The binder covers a largely nonpolar surface on an SRPBCC family protein from Actinomycetota. A helix presents proline, leucine and isoleucine side chains, nearby loops add valines and another proline, and basic residues border the patch.

Target sequence: MTEVERRRTVAASPGAVWTLLADYGGIVAWASNVDHSCLLTDQESGVGAVRRIQSGRTALVETVRSWVPDEELSYEITGLPKVVRSVVSTWRIVPDDAGSIVTLTSAIDAGPRPPQRLIAKIAGRKLAEAADEMLAGLATHLDFDRSPATREETAHQERNNLTRSSGNEEETTP

Starting minibinder, 71 residues: RSPYDRLATLEGDWREIAIAFLKHAVEQPEARGDFREFAREQAAEDASPEVERFSEQLTRALDEVDEREAA

This is the structural model for those sequences.
Amino acid sequence: MTEVERRRTVAASPGAVWTLLADYGGIVAWASNVDHSCLLTDQESGVGAVRRIQSGRTALVETVRSWVPDEELSYEITGLPKVVRSVVSTWRIVPDDAGSIVTLTSAIDAGPRPPQRLIAKIAGRKLAEAADEMLAGLATHLDFDRSPATREETAHQERNNLTRSSGNEEETTP
Amino acid sequence: RSPYDRLATLEGDWREIAIAFLKHAVEQPEARGDFREFAREQAAEDASPEVERFSEQLTRALDEVDEREAA
């Protein structure tokens, strides 16, 4: 079992962070390494909800295994090469003086033999890089709400920004 | 010629895996059997062309390393 963990302090309350994570099919809105995301189940949230994520040529299916509002989201990832036997990723949110400490931990099992352990290490590096990108996107998306000037600009920009790229698929690059 | 050149014909995740296995096996000759056995098992369990190419190219790269050290 190989584990990798990345973390970041974000300038937002645990509830604000959770609101983004809980929009399970909408991860494309804040995760810059995600080209497309959608739900695969009628269930939109909670244990058993399933999403599909496209990143480059990779398509992943992610099934919720833990759903603790404001604290924890965990899901099992499938769609990786079969030599990677299981990946479970867990988001945890802890209150902090500066907002929240957000961690993303991935547990990777590829088997116990030396070639299999090396495969888990390779997968771990890729997942850690993806985690850094997702944490950075999360932090960037949430930073706007901390500034008094941002409150006034956000109200104005919400009226203007809702027309971005209507009907255009160019922002998803398969 | 470098055994790594053979692995450059692989694509995607299998190329990365093969390169990592070869680098490890160059430094650890005793592990070459494990990597050959693993490659053989993958091709036996999954007959896809991609896995067959991985198994064949990695095995031949390991053979080339063995041949150079024997010379």
């Amino acid at each position: 079992m190989t584990e990798v963990e990345r973390r970041r302090t974000v300038a937002a309350s645990p509830g604000a962070v959770w609101t983004l994570l809980a929009d399970y099919g909408g991860i494309v809105a804040w995760a810059s390494n995600v080209d497309h995301s959608c739900l695969l189940t009628d269930q939109e949230s909670g244990v058993g909800a399933v999403r599909r994520i496209q990143s480059g040529r990779t398509a992943l299916v992610e099934t919720v295994r833990s759903w603790v509002p404001d604290e924890e989201l965990s899901y099992e990832i499938t769609g990786l090469p079969k030599v990677v036997r299981s990946v479970v990723s867990t988001w945890r949110i802890v209150p902090d003086d500066a907002g929240s400490i957000v961690t993303l931990t991935s547990a990777i099992d590829a088997g116990p033999r030396p070639p299999q352990r090396l495969i888990a290490k390779i997968a771990g590096r890729k997942l850690a890089e993806a985690a850094d990108e997702m944490l950075a996107g999360l932090a960037t998306h949430l930073d706007f709400d901390r500034s008094p000037a941002t409150r006034e600009e956000t109200a104005h920009q919400e009226r203007n920004n809702l027309t971005r790229s209507s009907g255009n698929e160019e922002e998803t690059t398969p | 010629r470098s055994p790594y050149d053979r692995l450059a014909t692989l694509e995607g995740d299998w190329r990365e895996i093969a390169i990592a296995f070869l680098k490890h096996a160059v430094e650890q000759p005793e592990a070459r059997g494990d990597f050959r056995e693993f490659a053989r098992e993958q091709a036996a369990e999954d007959a896809s062309p991609e896995v067959e190419r991985f198994s064949e190219q990695l095995t031949r790269a390991l053979d080339e390393v063995d041949e150079r050290e024997a010379a």

From the binder's second helix, Ile17, Ala20, Phe21 and His24 cover target Pro115, Leu118, Ile119 and Ile122, while binder Asp13 and Trp14 reach the loop bearing target Pro81 and Val83. From its third helix, Asp34, Phe35 and Phe38 gather around target Pro115. Salt bridges join binder Asp13 and Glu16 to target Lys126, and binder Glu41 to target Arg113.

Each trial mutates the template, meaning the best design so far. All structures and effects come from computational modelling and interface scoring, not from experiment.

## Trial 1: A20M and F35I

The pair A20M and F35I scores far below the template. Binder Ala20 originally rests against target Ile122, and binder Phe35 against target Pro115 and Leu118. The variant has no reliable pose, so crowding by methionine and loss of the ring are only possible causes.

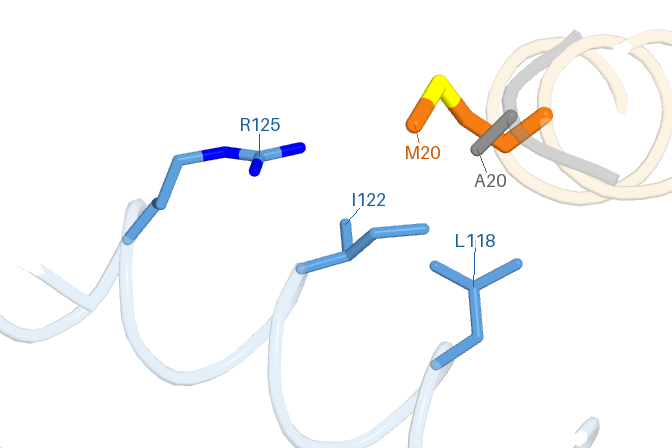
A20M is shown near target Leu118, Ile122 and Arg125, with the old side chain gray, the new one orange and target residues blue. Dashes in these pictures mark polar contacts in a single prediction; some don't hold up in repeat predictions, and the text doesn't count them.

## Trial 2: W14S and I17F

With W14S and I17F, the design ranks worse. Serine gives up the tryptophan's contact with target Val83, and phenylalanine meets target Ile122 instead of Ile119. Contacts with target Pro81 and Gln116 also disappear, suggesting thinner coverage of both loop and helix.

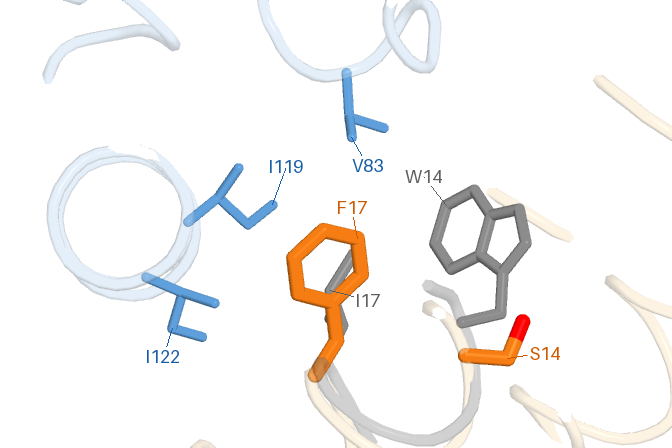
I17F and W14S appear with target Val83, Ile119 and Ile122.

## Trial 3: F21K and Q42R

Combining F21K with Q42R brings a large predicted loss. In the template, binder Phe21 spans target Pro115, Leu118 and Ile119, whereas binder Gln42 only grazes target Val83. The variant cannot be placed with confidence, though a charged lysine plausibly suits that nonpolar cluster poorly.

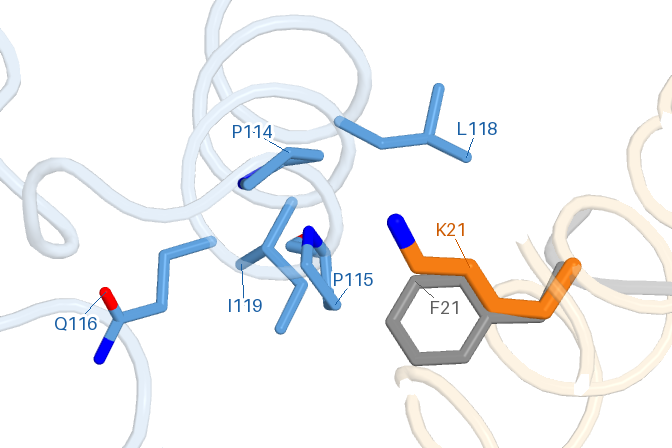
F21K is overlaid on the template's pose near target Pro115, Leu118 and Ile119.

## Trial 4: F21N and E41H

The variant carrying F21N and E41H is far inferior by the score. It replaces both the ring at binder position 21 and the acid paired with target Arg113. Either removal could be costly, but the modelled arrangement is too uncertain to show new contacts.

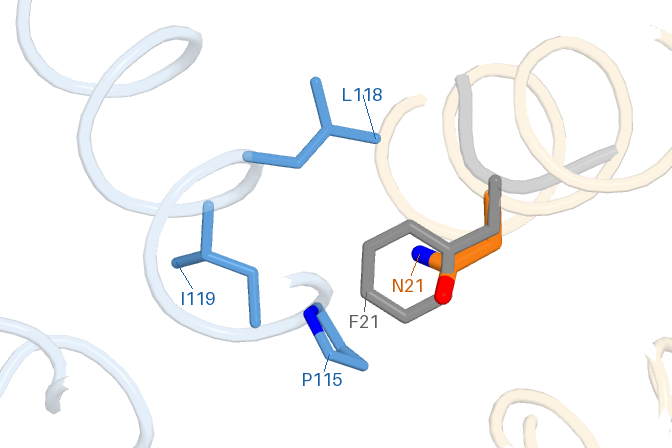
F21N is laid onto the template's pose beside target Pro115, Leu118 and Ile119.

## Trial 5: F38S and E41I

Together, F38S and E41I underperform heavily in silico. Binder Phe38 lies across target Pro115, Gln116 and Ile119, but serine reaches only the proline, and the new isoleucine makes no lasting contact. Binder Asp34 takes over the salt bridge to target Arg113, and binder Ala20 gains target Leu118, apparently without making up the deficit.

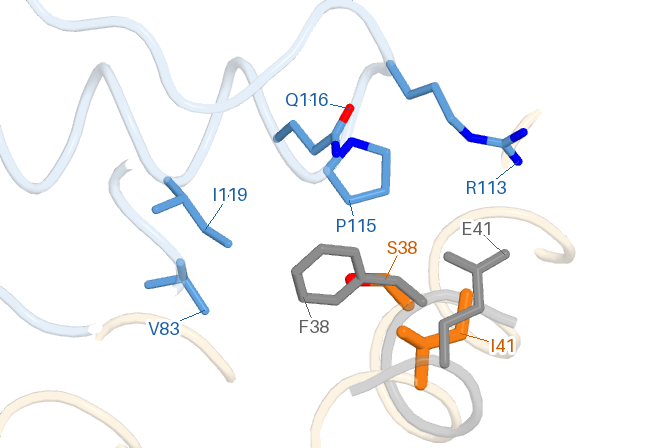
F38S and E41I are drawn with target Arg113, Pro115, Gln116 and Ile119.

## Trial 6: D13E and F21I

Introducing D13E and F21I makes the design rank far worse. Both preserve general character, an acid near target Lys126 and a hydrophobe near target Leu118, yet no dependable pose emerges. A branched isoleucine may be a poor substitute for a broad ring, although the longer acid could also contribute.

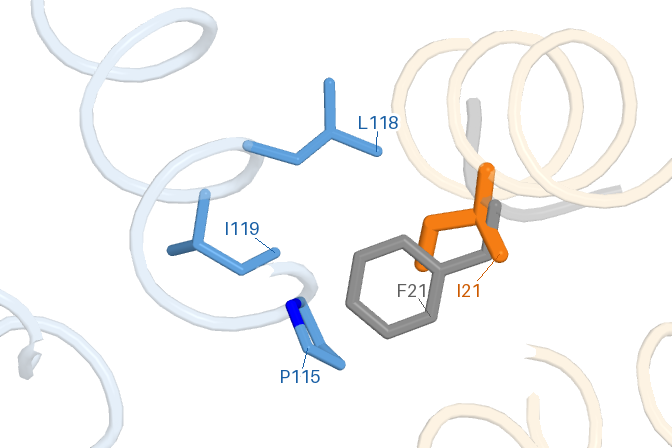
F21I is shown beside target Pro115, Leu118 and Ile119.

## Trial 7: F21M and E41K

A large predicted loss follows F21M and E41K. Methionine keeps the ring's partners, target Pro115, Leu118 and Ile119, but lysine cannot pair with target Arg113 and may repel it. Binder Ala20 also loses target Ile122, and binder Phe38 loses target Gln116, hinting at looser packing nearby.

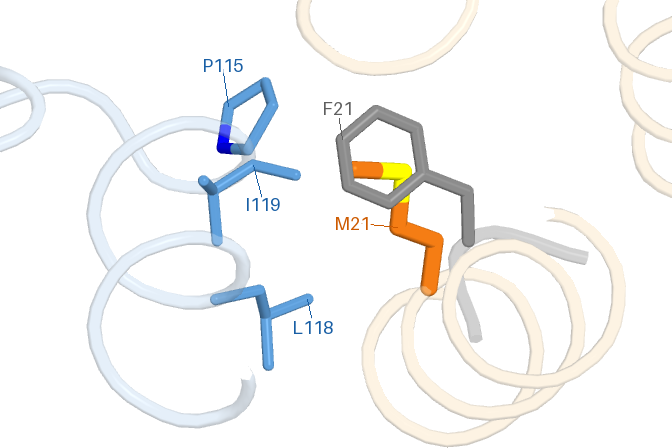
F21M appears with target Pro115, Leu118 and Ile119.

## Trial 8: I17K and F35Y

The I17K and F35Y variant scores far below the template. It puts a charge where binder Ile17 meets target Ile119 and adds a hydroxyl to the ring beside target Pro115 and Leu118. Burying polar groups may be the cost, but there is no trustworthy pose to confirm this.

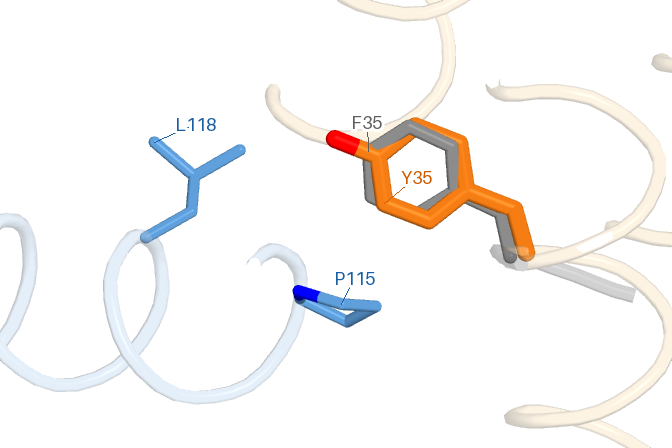
F35Y is superimposed on the template's pose near target Pro115 and Leu118.

## Trial 9: I17V and F38M

Pairing I17V with F38M is greatly inferior by the score. Valine retains target Ile119 and adds Ile122, while methionine holds target Pro115 but releases Gln116 and Ile119. The binder shifts and its Asp13 leaves target Pro81, so the original side chains may help set its position.

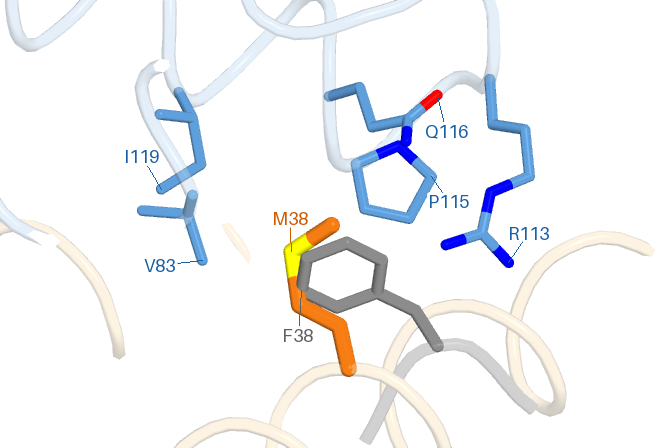
F38M is drawn near target Pro115, Gln116 and Ile119.

## Trial 10: I17Q and F21T

With I17Q and F21T, the binder underperforms severely in silico. Both original side chains touch target Ile119, and both replacements are polar. The variant's placement is uncertain, but lost hydrophobic cover over the target helix is a reasonable inference.

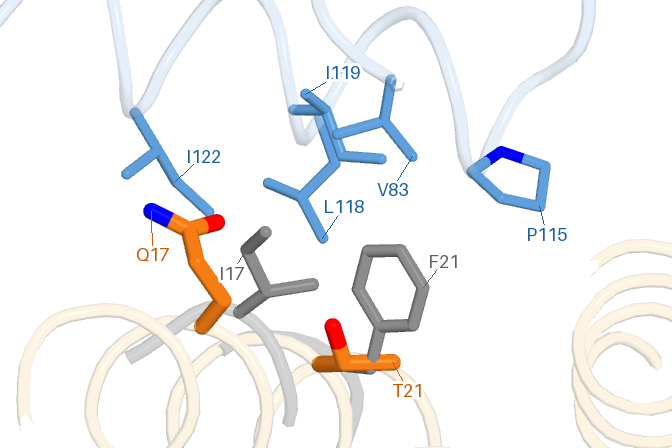
F21T and I17Q are overlaid on the template's pose with target Pro115, Leu118, Ile119 and Ile122.

## Trial 11: H24M and E41W

The combination of H24M and E41W ranks far worse. It alters the side chain resting on target Leu118 and removes the partner of target Arg113. No reliable complex is predicted, so new contacts cannot explain the result.

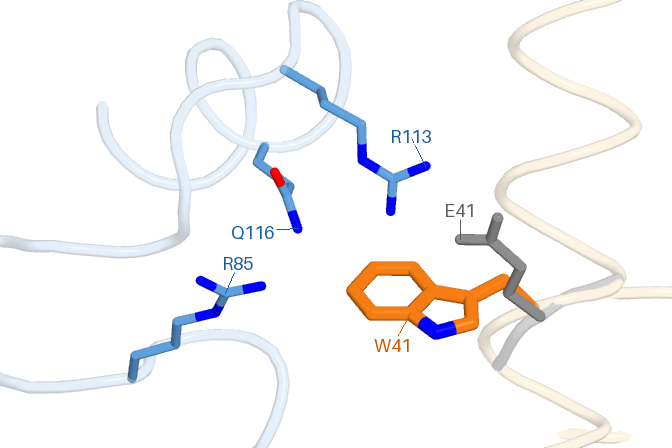
E41W is laid onto the template's pose near target Arg85, Arg113 and Gln116.

## Trial 12: D13F and R36L

The design with D13F and R36L outperforms the template in silico. Binder Asp13 touches target Pro81 and pairs with Lys126, whereas phenylalanine nestles among target Pro81, Val84, Ile119, Ile122, Ala123 and Lys126. Filling this mostly nonpolar pocket between loop and helix probably outweighs the lost salt bridge.

Binder Ile17 gains target Ile122 and binder Ala20 gains target Leu118, while binder Asp34 draws back from target Pro115. Binder position 36 has no persistent target contact before or after, though an indirect effect remains possible. Both mutations enter the template.

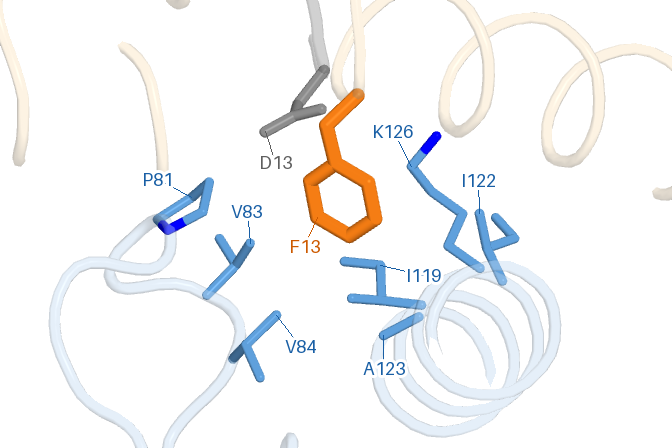
D13F is shown among target Pro81, Val84, Ile119, Ile122, Ala123 and Lys126.

## Trial 13: A20M and F21M

Against the updated template, A20M and F21M give a large predicted loss. Both positions lose target Leu118, and binder Phe38 loses target Gln116, although binder Asp34 regains target Pro115. A small residue beside a rigid ring seems to fit this helix better than two flexible chains.

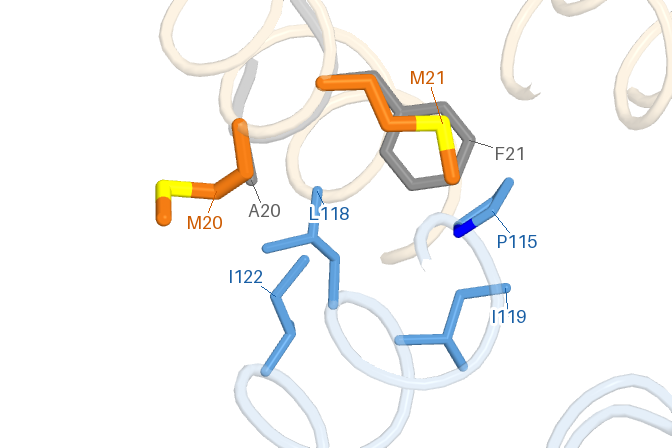
F21M and A20M appear with target Pro115, Leu118, Ile119 and Ile122.

## Trial 14: Y4F and F13D

Applying Y4F and F13D yields a design that scores below the template. Aspartate restores the salt bridge to target Lys126 but vacates the pocket, and binder position 4 stays off the interface. Because binder Leu36 is retained, the result points to Phe13 as the likelier source of the earlier gain, although Y4F prevents a clean comparison.

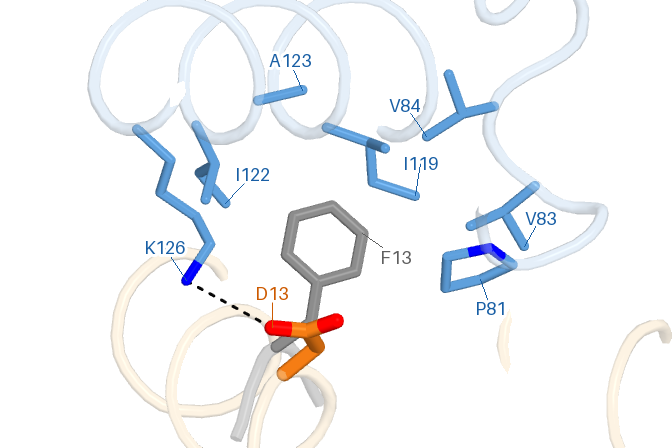
F13D is drawn with target Pro81, Val84, Ile122 and Lys126.

## Trial 15: F13W and I17Y

The F13W and I17Y variant is far inferior by the score. Tryptophan keeps target Ala123 and Lys126 and reaches Leu80, but abandons the rest of the pocket. Tyrosine adds target Val83 to the isoleucine's contacts. The binder changes position, suggesting that the two larger rings together overfill the space.

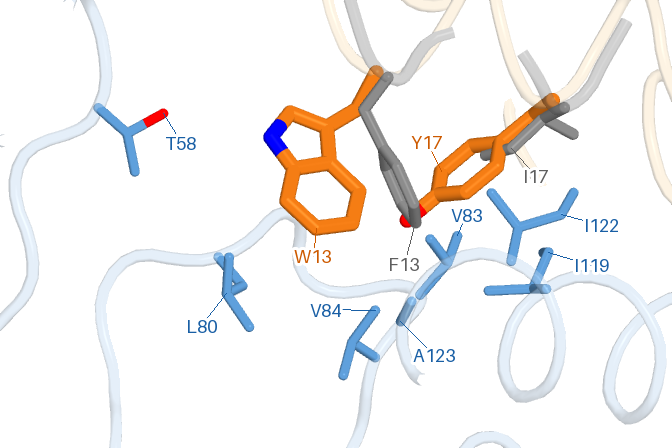
F13W and I17Y are shown near target Leu80, Val83, Ile119, Ile122 and Ala123.

## Trial 16: T9P and D34E

A predicted gain accompanies T9P and D34E. Binder Asp34 only brushes target Pro115, whereas the longer glutamate lies against both target Pro114 and Pro115. Binder position 9 makes no stable target contact in either form, but proline may stiffen its loop. The two effects cannot be separated, and both mutations join the template.

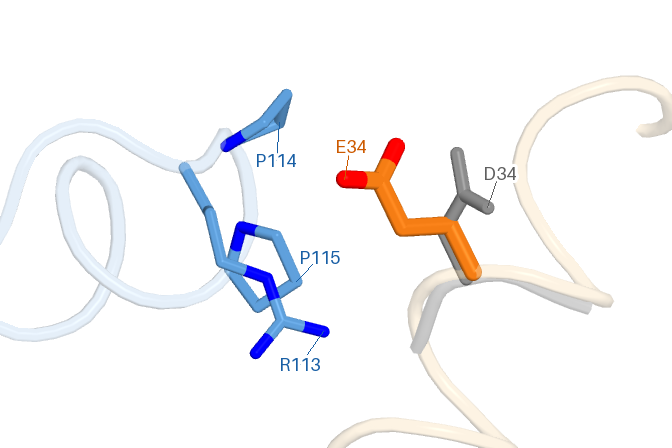
D34E appears beside target Arg113, Pro114 and Pro115.

## Trial 17: F13P and E34D

With F13P and E34D, the design ranks far worse than the new template. Proline retains only target Pro81 from the pocket, and aspartate reaches target Pro115 but not Pro114. Binder Ile17 also loses target Ile122, and binder Phe35 loses target Pro114. Reduced packing at both ends of the patch is the likely cause.

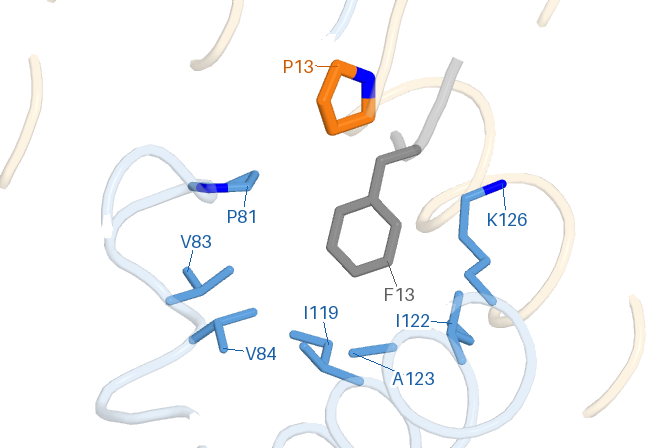
F13P is drawn with target Pro81, Val84, Ile119 and Ile122.

## Trial 18: F13R and F21Y

The pair F13R and F21Y underperforms in silico. Arginine touches only target Leu80 and Pro81, leaving the helical side of the pocket, and binder Ile17 loses target Ile122. Tyrosine preserves the contacts of binder Phe21 and adds a hydrogen bond to the backbone of target Pro115, which apparently does not compensate.

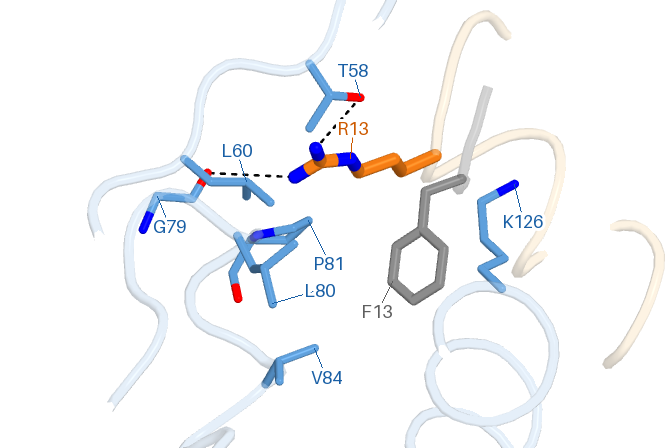
F13R is shown near target Leu80, Pro81, Val84 and Lys126.

## Resulting design

The best design comes from trial 16. It carries T9P, D13F, D34E and R36L, scores far above the start, and has a confidently predicted interface.

Final sequence: RSPYDRLAPLEGFWREIAIAFLKHAVEQPEARGEFLEFAREQAAEDASPEVERFSEQLTRALDEVDEREAA

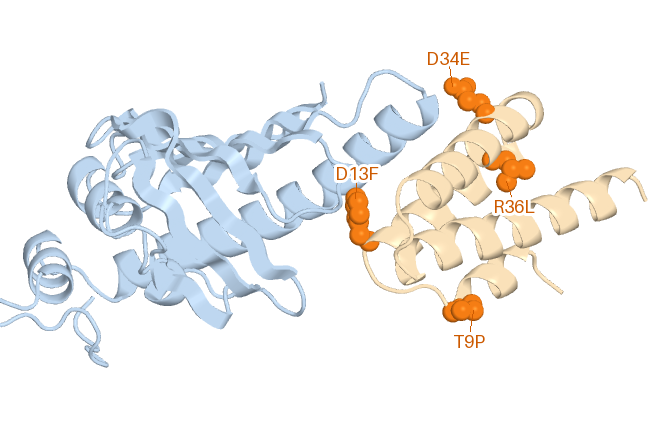
The whole final complex shows the target in pale blue and the binder in pale orange, with side chains that differ from the start as orange spheres.

The predictions favor a closely fitted nonpolar core. Binder Phe13 fills the pocket between the target's Pro81 loop and its helix, while binder Phe21, Phe35 and Phe38 surround target Pro115 and extend to Leu118 and Ile119. The binder's medium-sized Ile17, small Ala20 and His24 complete the helix coverage, and its Trp14 and Gln42 cover target Val83.

At the rim, the predictions favor glutamates. Binder Glu11 pairs with target Arg57, binder Glu16 with target Arg125 and Lys126, and binder Glu41 with target Arg113, while binder Glu34 has the length to reach target Pro114 and Pro115.

Because the mutations come in pairs, rules for single positions remain inferences. With that caution, the predictions disfavor binders that put charged or small polar residues in the core, trade phenylalanine rings for aliphatic chains, enlarge positions 17 or 20, or give up the acid at position 41.